# Side-chain substitutions in a minibinder for an N-acetyltransferase domain-containing protein

The target is an N-acetyltransferase domain-containing protein from Actinomycetota.

Target sequence: MSLARPAVPADAAELVRLRKVMLDSHRGPDPDISWQPGAERSLRERLTGPGGDLMACVVDRPGLPGGLAACAVGTIEYRLGSPGNPTGTSGYVFSVATDPDLRRRGYSRACVEALLDWYRTRGVRRVDLRASREGEPLYASLGFVRTPDPSMRLTLSLTS

Starting binder: MKEEVKKAIKELIDLLKKGDKKSAEEALKIFVKIARAAGSKEEVLEIYKEVNKQANELFGDDDESLLYNDNIKKFYKELYKAYKEIMK

In silico complex, binder last:
């Protein structure tokens, strides 16, 4: 029995709102919201059900039809296989958020647990995420461990 | 935006690259200085937006960039507080 449920396309606007809650929790409010319409459209298109490669798990906000209290989003990625992961599939968990007034009720845990159940159903055993300092204790309690290799990023200049 | 403000923002961002507490606090002081010297609330908003834009380009603004460095996270939060106070 889980507090969380799979998201449906109708949840897309609330998922984007919670994504801003998550991003702002690390940075304070950013006035640039120009990314949101595209993010919402993408979610509506990609929330195709348990057979797709994107899943969001959500907790409904008590007393507010259509509102969400919390979410976690996950994708399945396809790479080349290796001895420890012959199919080359892995999961990535992101956009884990709970509304500030509803924290410390186990909602983020419920969302992530539901995503992990989805990954199990899909046969995905390797699941990665990037942890904030605040989120790390939760992820550790679920069995995530720090990886030893550095994460690296290059941002390319696009000609246009 | 005035050239002197652009230069101050570059100095602010260079300080943030260092990642330590003292540098992040100095970066915040630069923001406060140029925002309080601005001639209008519209200019303060423009400065705030540009600082966020450049800081986000440096540290990322997505799922890979959750600001584990407490000095940088504090900079962002204090930046917003300072912006709000100046806009009163």
């Amino acid at each position: 029995m889980s507090l969380a449920r799979p998201a449906v396309p109708a949840d897309a606007a609330e998922l984007v709102r919670l994504r801003k809650v998550m991003l702002d929790s690390h940075r304070g409010p950013d006035p640039d919201i120009s990314w949101q319409p595209g993010a919402e459209r993408s979610l509506r298109e990609r929330l195709t059900g348990p057979g797709g490669d994107l899943m969001a798990c959500v907790v409904d906000r008590p007393g507010l039809p259509g509102g969400l209290a919390a979410c976690a989003v996950g994708t399945i990625e396809y790479r080349l296989g290796s001895p420890g992961n012959p199919t080359g599939t892995s999961g990535y968990v992101f956009s884990v958020a709970t509304d500030p007034d509803l924290r410390r009720r186990g909602y983020s845990r419920a969302c992530v647990e539901a995503l992990l159940d989805w990954y199990r159903t899909r046969g995905v055993r390797r699941v990665d995420l990037r942890a904030s300092r605040e989120g790390e204790p939760l992820y550790a309690s679920l069995g995530f461990v720090r990886t030893p290799d550095p994460s690296m990023r290059l941002t390319l200049s696009l000609t246009s | 935006m005035k050239e002197e403000v652009k230069k101050a923002i570059k100095e602010l961002i260079d300080l943030l690259k260092k990642g330590d507490k003292k540098s992040a606090e100095e970066a915040l002081k630069i923001f406060v200085k140029i925002a309080r010297a601005a001639g209008s609330k519209e200019e303060v908003l423009e400065i705030y937006k540009e600082v966020n834009k450049q800081a986000n380009e440096l540290f990322g603004d997505d799922d890979e960039s959750l600001l584990y460095n407490d000095n940088i996270k504090k900079f962002y939060k204090e930046l917003y507080k300072a912006y709000k106070e100046i806009m009163k």

Every structure and outcome here is a computed prediction, and no binding has been measured.

## Design 1: glycine in place of Phe59, phenylalanine in place of Tyr68

In the starting binder, the first baseline, Phe59 grazes target Arg27. Loop residue Tyr68 lies against target Ser132 and Arg133 and hydrogen-bonds to Arg133, Glu136 and Arg146. How do these substitutions look for binding?

Result: Poor; predicted binding deteriorates. No reliable bound arrangement emerges, so the contacts cannot show which substitution is responsible.

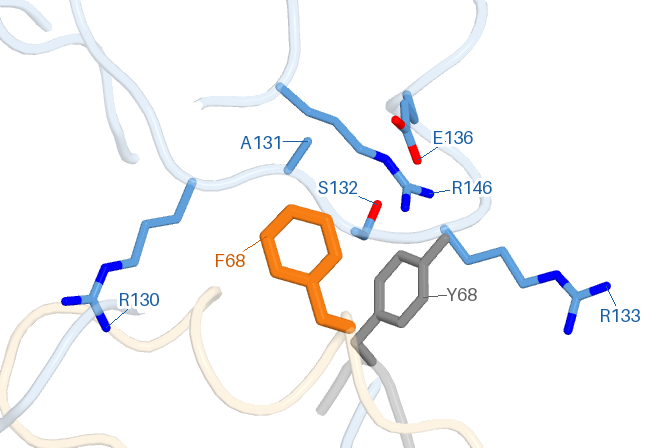
Phenylalanine in place of Tyr68, with the old side chain gray, the new one orange, and target residues including Arg133, Glu136 and Arg146 blue. These views use one predicted model apiece and draw its polar contacts as dashes; some don't hold up in repeat predictions, and the text doesn't count them.

## Design 2: phenylalanine in place of Tyr48, glutamate in place of Lys49

Both residues, in binder helix 3, rest on target Pro31, and Tyr48 hydrogen-bonds to the target's Pro29 backbone. What happens to binding when the binder carries this pair?

Result: Predicted binding deteriorates sharply, and the binder's placement is uncertain. The missing hydroxyl or the new negative charge near target Asp30 could be responsible.

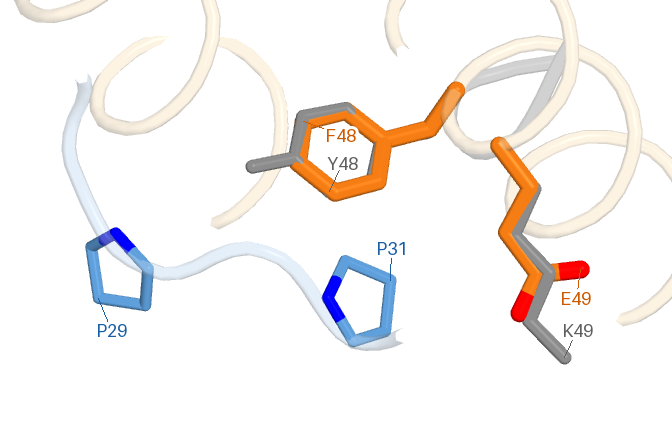
Phenylalanine in place of Tyr48 and glutamate in place of Lys49, overlaid on the earlier pose beside target Pro29 and Pro31.

## Design 3: glutamine in place of Glu64

Glu64, in the binder's loop, forms a salt bridge with target Arg130, hydrogen-bonds to Tyr92 and touches Arg153. Is the binder improved by glutamine here?

Result: It appears not; predicted binding barely changes. Gln64 has only a backbone hydrogen bond to target Arg130, suggesting that the charge is dispensable if the side chain stays polar and similar in size.

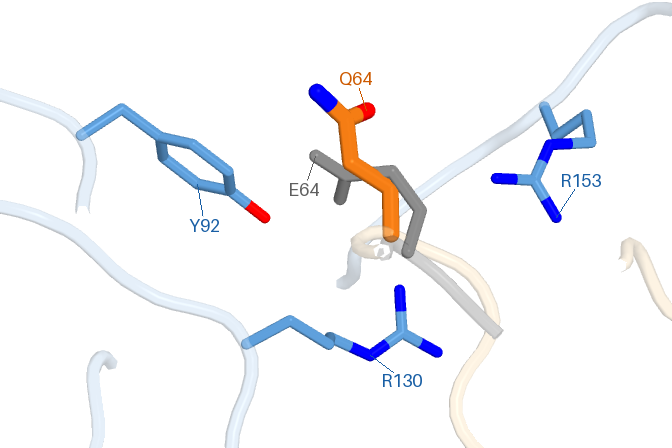
Glutamine in place of Glu64, with target Tyr92, Arg130 and Arg153.

## Design 4: arginine in place of Asn52

Asn52, in binder helix 3, only just reaches target Asp30. How does arginine look for binding?

Result: Promising: predicted binding improves, and this becomes the baseline. Arg52 lies against target Asp30, forms a salt bridge with it, and hydrogen-bonds to the backbone of Arg27, Gly28 and Pro29. Its length, positive charge and multiple hydrogen-bond donors probably suit this target loop's carbonyls and acidic side chain.

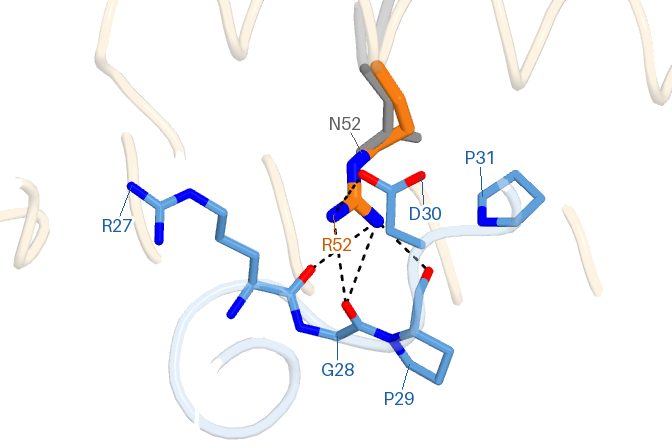
Arginine in place of Asn52, with target Arg27 through Pro31.

## Design 5: histidine in place of Lys77, phenylalanine in place of Tyr80

In binder helix 4, Lys77 hydrogen-bonds to the backbone of target Ser25, and Tyr80 rests on target Pro29. What happens to binding with both replaced?

Result: Predicted binding stays about level, and the baseline stands. The new residues preserve both contacts, so the Tyr80 hydroxyl seems unnecessary. Elsewhere, binder Tyr68 gains contact with target Ser132, while binder Asn56 loses its bond to target Asp30.

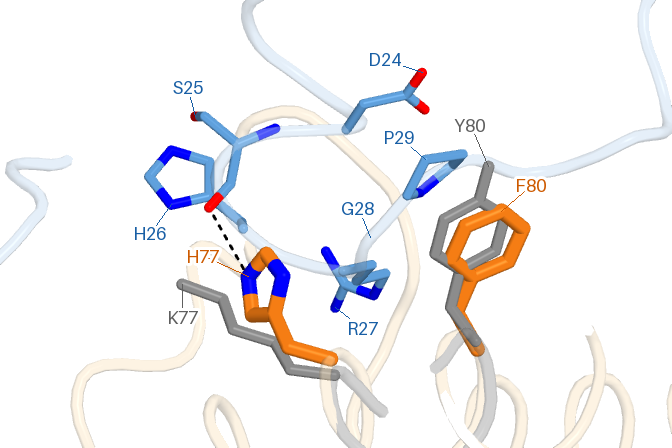
Histidine in place of Lys77 and phenylalanine in place of Tyr80, with target Asp24 through Pro29.

## Design 6: phenylalanine in place of both Asp62 and Tyr76

The binder's loop residue Asp62 forms a salt bridge with target Arg153, and Tyr76 in helix 4 leans on target Arg27. Is the binder improved by these substitutions?

Result: It appears not; predicted binding worsens. Phe76 keeps its contact, but Phe62 merely brushes target Arg130, and binder Glu64 and Ser65 lose polar contacts. The loop change is the likelier cause, though it is not isolated.

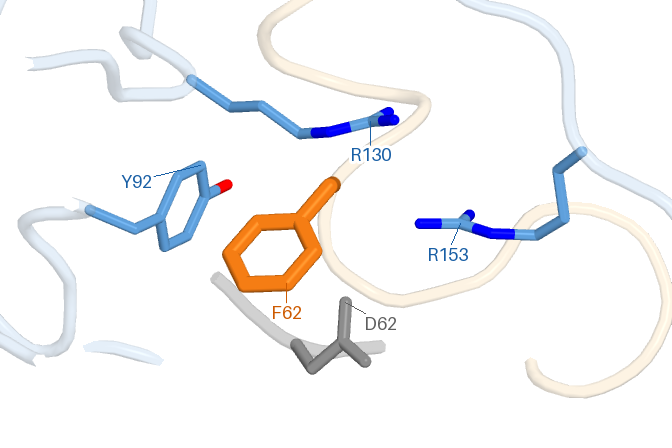
Phenylalanine in place of Asp62 near target Tyr92, Arg130 and Arg153, with the old binder overlaid on the new pose.

## Design 7: glutamine in place of Asp63

Asp63, in the binder's loop, pairs its charge with target Arg19 and sits against Phe94. How does glutamine look for binding?

Result: Poor; modelled binding deteriorates. Gln63 still meets target Phe94 but cannot form the salt bridge, and binder Ser65 loses its bonds to target Arg27 and Arg153. The negative charge probably helps anchor the loop.

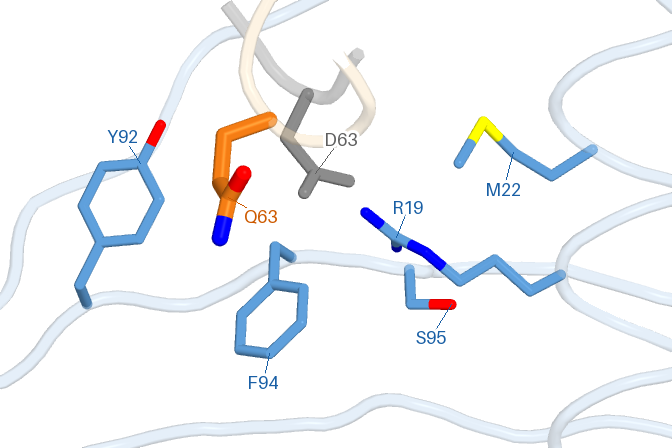
Glutamine in place of Asp63, with target Arg19, Phe94 and their neighbours.

## Design 8: tryptophan in place of Glu64, phenylalanine in place of Tyr80

Binder Glu64 bonds to target Tyr92 and Arg130, while binder Tyr80 covers target Pro29. What happens to binding when the binder carries these substitutions?

Result: Binding is predicted to deteriorate. Phe80 stays on target Pro29, but Trp64 trades polar bonds for contact with target Met22, Leu23, His26 and Arg130. Since Phe80 is tolerated in design 5, the bulky tryptophan is the likelier cause.

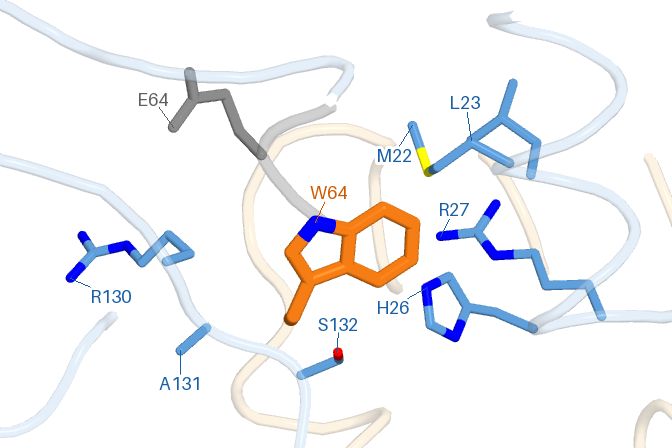
Tryptophan in place of Glu64 near target Met22, Leu23, His26 and Arg130, with the old binder overlaid on the new pose.

## Design 9: serine in place of Arg52, glutamine in place of Glu64

Binder Arg52 grips the target from Arg27 to Asp30, and binder Glu64 bonds to target Tyr92 and Arg130. Is the binder improved by this pair?

Result: It appears not; predicted binding worsens greatly, with no dependable placement on the target. Gln64 alone makes little difference in design 3, which points to serine being too short to replace arginine's bonds, although the substitutions may compound each other.

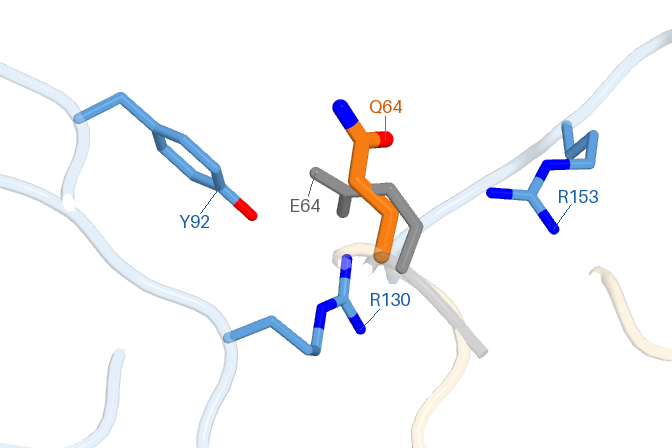
Glutamine in place of Glu64, beside target Tyr92, Arg130 and Arg153.

## Design 10: tyrosine in place of Glu64, arginine in place of Tyr76

Binder Glu64 engages target Tyr92 and Arg130, and binder Tyr76 lies against target Arg27. How do these substitutions look for binding?

Result: Very poor; predicted binding falls steeply, and the complex is too uncertain to assign contacts. A ring may fit badly at position 64, and Arg76 may repel target Arg27, but the effects cannot be separated.

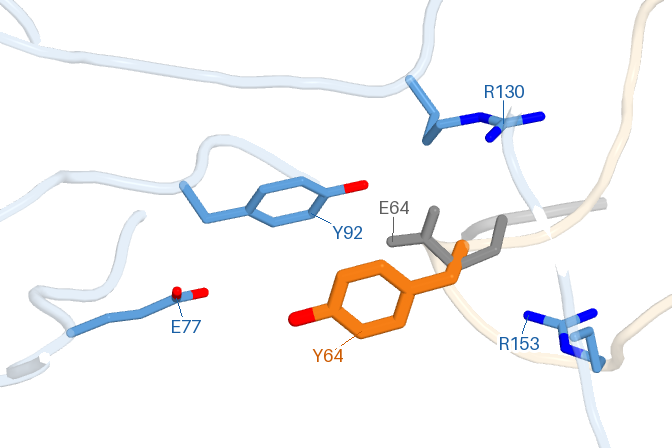
Tyrosine in place of Glu64, with target Glu77, Tyr92, Arg130 and Arg153.

## Design 11: phenylalanine in place of Arg52, glycine in place of Tyr68

Binder Arg52 bonds to target Asp30 and the preceding backbone, while binder Tyr68 makes a backbone hydrogen bond to target Arg133. What happens to binding with both replaced?

Result: Computed binding deteriorates. Phe52 touches target Arg27, Pro29, Asp30 and Pro31 without polar bonds, and Gly68 makes no lasting contact. Binder Asp62 and Asp63 also lose their salt bridges, though other loop contacts form. Both the lost arginine and a more flexible loop may contribute.

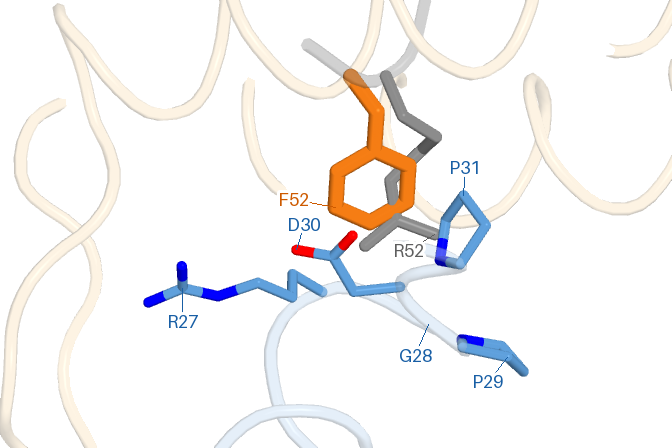
Phenylalanine in place of Arg52, with target Arg27 through Pro31.

## Design 12: asparagine in place of Gly60

Gly60, in the binder's loop, makes a backbone hydrogen bond to target Arg27. Is the binder improved by asparagine here?

Result: It appears not; predicted binding worsens. Asn60 keeps that bond and reaches target Arg153, but binder Glu64 and Ser65 lose polar contacts. Glycine may allow a backbone shape that positions those residues well.

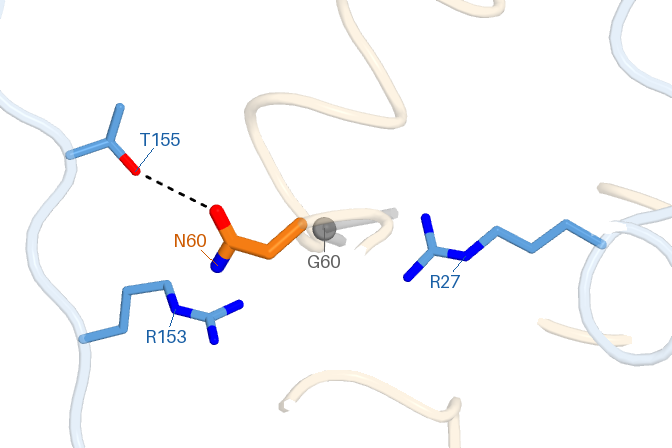
Asparagine in place of Gly60, with target Arg27, Arg153 and Thr155.

## Design 13: isoleucine in place of Leu66

Leu66, in the binder's loop, nestles against target Arg130, Ala131 and Ser132. How does isoleucine look for binding?

Result: Poor; modelled binding deteriorates. Ile66 no longer touches target Ala131, and binder Glu64 loses its salt bridge to target Arg130. Branching closer to the backbone may distort the loop.

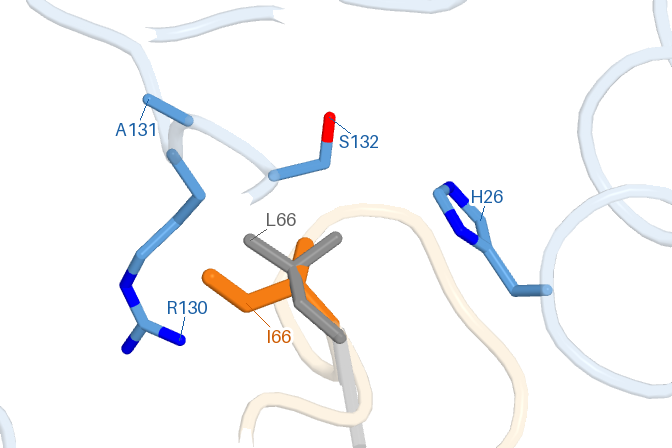
Isoleucine in place of Leu66, with target His26, Arg130, Ala131 and Ser132.

## Design 14: glutamate in place of Leu67, glutamine in place of Tyr68

In the binder's loop, Leu67 touches target Arg27 and Tyr68 makes a backbone bond to target Arg133. What happens to binding when the binder carries this pair?

Result: Binding is predicted to improve, and both substitutions join the baseline. Glu67 lies against target Ser132 and Arg133, forming a salt bridge with Arg133 and a hydrogen bond to its backbone. Gln68 only skims the target, and binder Leu66 loses contacts. The new charge pair plausibly explains the gain, but neither substitution is tested alone.

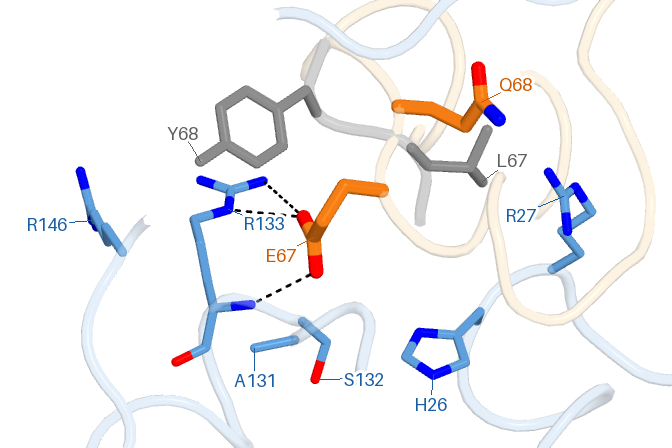
Glutamate in place of Leu67 and glutamine in place of Tyr68, with target residues including Arg27, Ser132 and Arg133.

## Design 15: glutamate in place of Asp62, leucine in place of Glu64

Binder Asp62 pairs with target Arg153, and binder Glu64 hydrogen-bonds to target Tyr92 and Arg130. Is the binder improved by these substitutions?

Result: It appears not; predicted binding worsens. Glu62 keeps the salt bridge, but Leu64 shifts to target Met22 and His26, and binder Asp63 loses target Arg19 and Phe94. Either substitution could be rearranging the loop, and the new contacts apparently do not compensate.

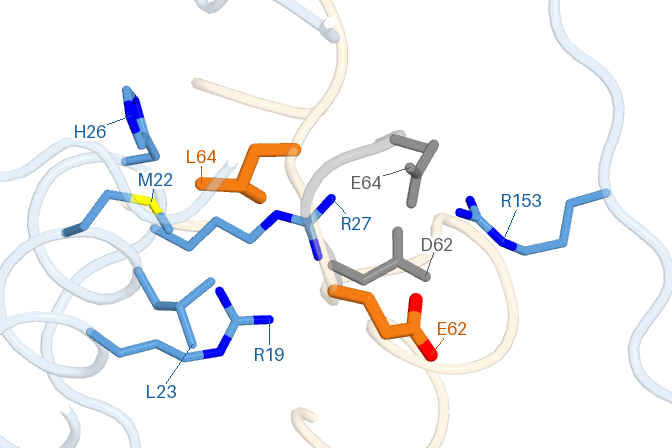
Leucine in place of Glu64 and glutamate in place of Asp62 near target Arg19, Met22, His26 and Arg153, with the old binder overlaid on the new pose.

## Design 16: methionine in place of Tyr80

Tyr80, in binder helix 4, rests on target Pro29. How does methionine look for binding?

Result: Poor; computed binding deteriorates. Met80 still touches target Pro29, so the contacts alone do not explain the decline. A flat aromatic ring may suit proline better than a flexible chain, consistent with phenylalanine being tolerated in design 5.

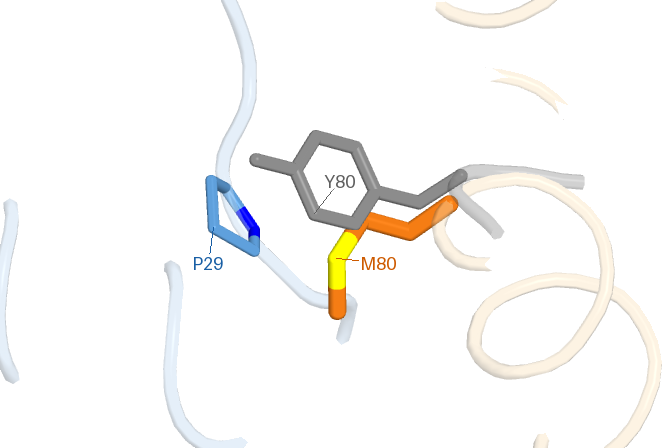
Methionine in place of Tyr80, with target Pro29.

## Design 17: leucine in place of Phe59, glutamate in place of Asp62

Phe59, at the end of binder helix 3, grazes target Arg27, while binder Asp62 pairs with target Arg153. What happens to binding with both replaced?

Result: Predicted binding deteriorates sharply. Both new residues make only glancing contacts, the salt bridge disappears, and binder Glu64, Ser65 and Glu67 lose hydrogen bonds. Glu62 keeps that bridge in design 15, so Leu59 or the combination may be unsettling the loop.

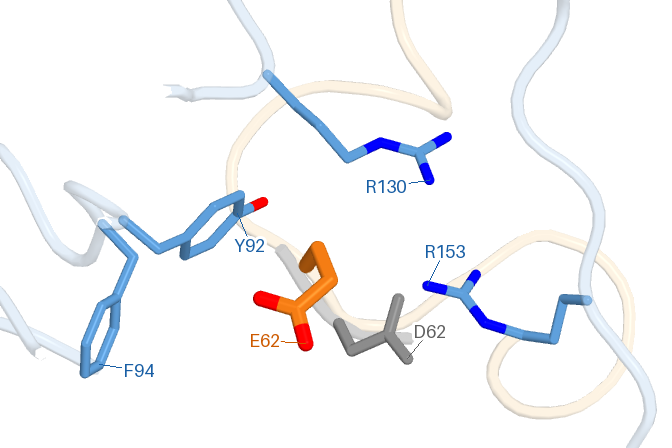
Glutamate in place of Asp62, with target Tyr92, Phe94, Arg130 and Arg153.

## Design 18: valine in place of both Lys49 and Leu58

In binder helix 3, Lys49 lies against target Pro31, while Leu58 has no consistent contact with the target. Is the binder improved by these substitutions?

Result: It appears so; predicted binding improves, and both are kept. Val49 stays on target Pro31, and Val58 remains off the interface. Binder Asp63, Glu64 and Ser65 gain contacts with target Ser95, Arg153 and Arg27, respectively. A compact nonpolar side chain may suit the proline, but neither valine can be credited alone.

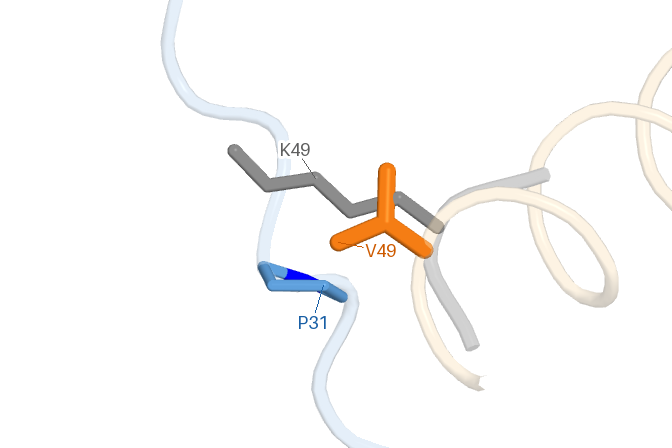
Valine in place of Lys49, with target Pro31.

## The final binder and what the target wants

Design 18 is the best overall, with a confidently modelled interface and far better predicted binding than the start. It carries valine in place of Lys49 and Leu58, arginine in place of Asn52, glutamate in place of Leu67 and glutamine in place of Tyr68.

Final binder: MKEEVKKAIKELIDLLKKGDKKSAEEALKIFVKIARAAGSKEEVLEIYVEVRKQANEVFGDDDESLEQNDNIKKFYKELYKAYKEIMK

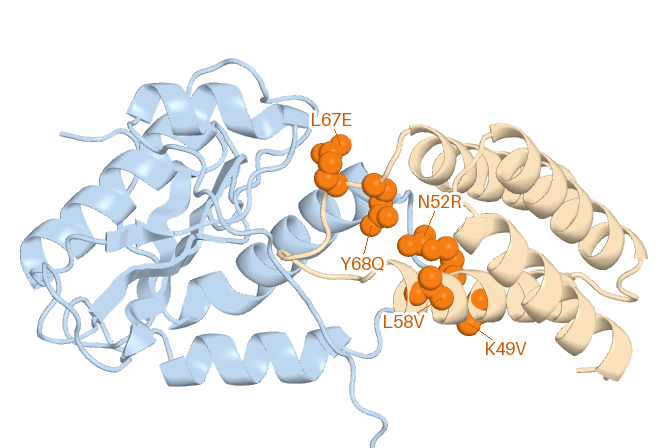
The whole final complex, with the target pale blue, the binder pale orange and side chains that differ from the start as orange spheres.

Around the target's stretch from Arg27 to Pro31, the predictions favor arginine at binder position 52 to bond with the backbone and Asp30. Binder Tyr48, Val49 and an aromatic ring at position 80 cover the target's prolines, while Tyr76 rests on target Arg27.

Facing the target's arginines, they favor an acidic binder loop: Asp62 for target Arg153, Asp63 for Arg19 and Glu67 for Arg133. Position 64, beside target Arg130, suits glutamate and tolerates glutamine in the starting binder. Gly60 and Leu66 appear to support the loop's shape.

The predictions argue against neutralizing Asp63, putting asparagine at 60 or isoleucine at 66, and removing the ring at 80. On the evidence of paired substitutions, they also disfavor replacing Arg52, Phe59 or Asp62, combining Phe48 with Glu49, and placing a bulky hydrophobic side chain at binder position 64.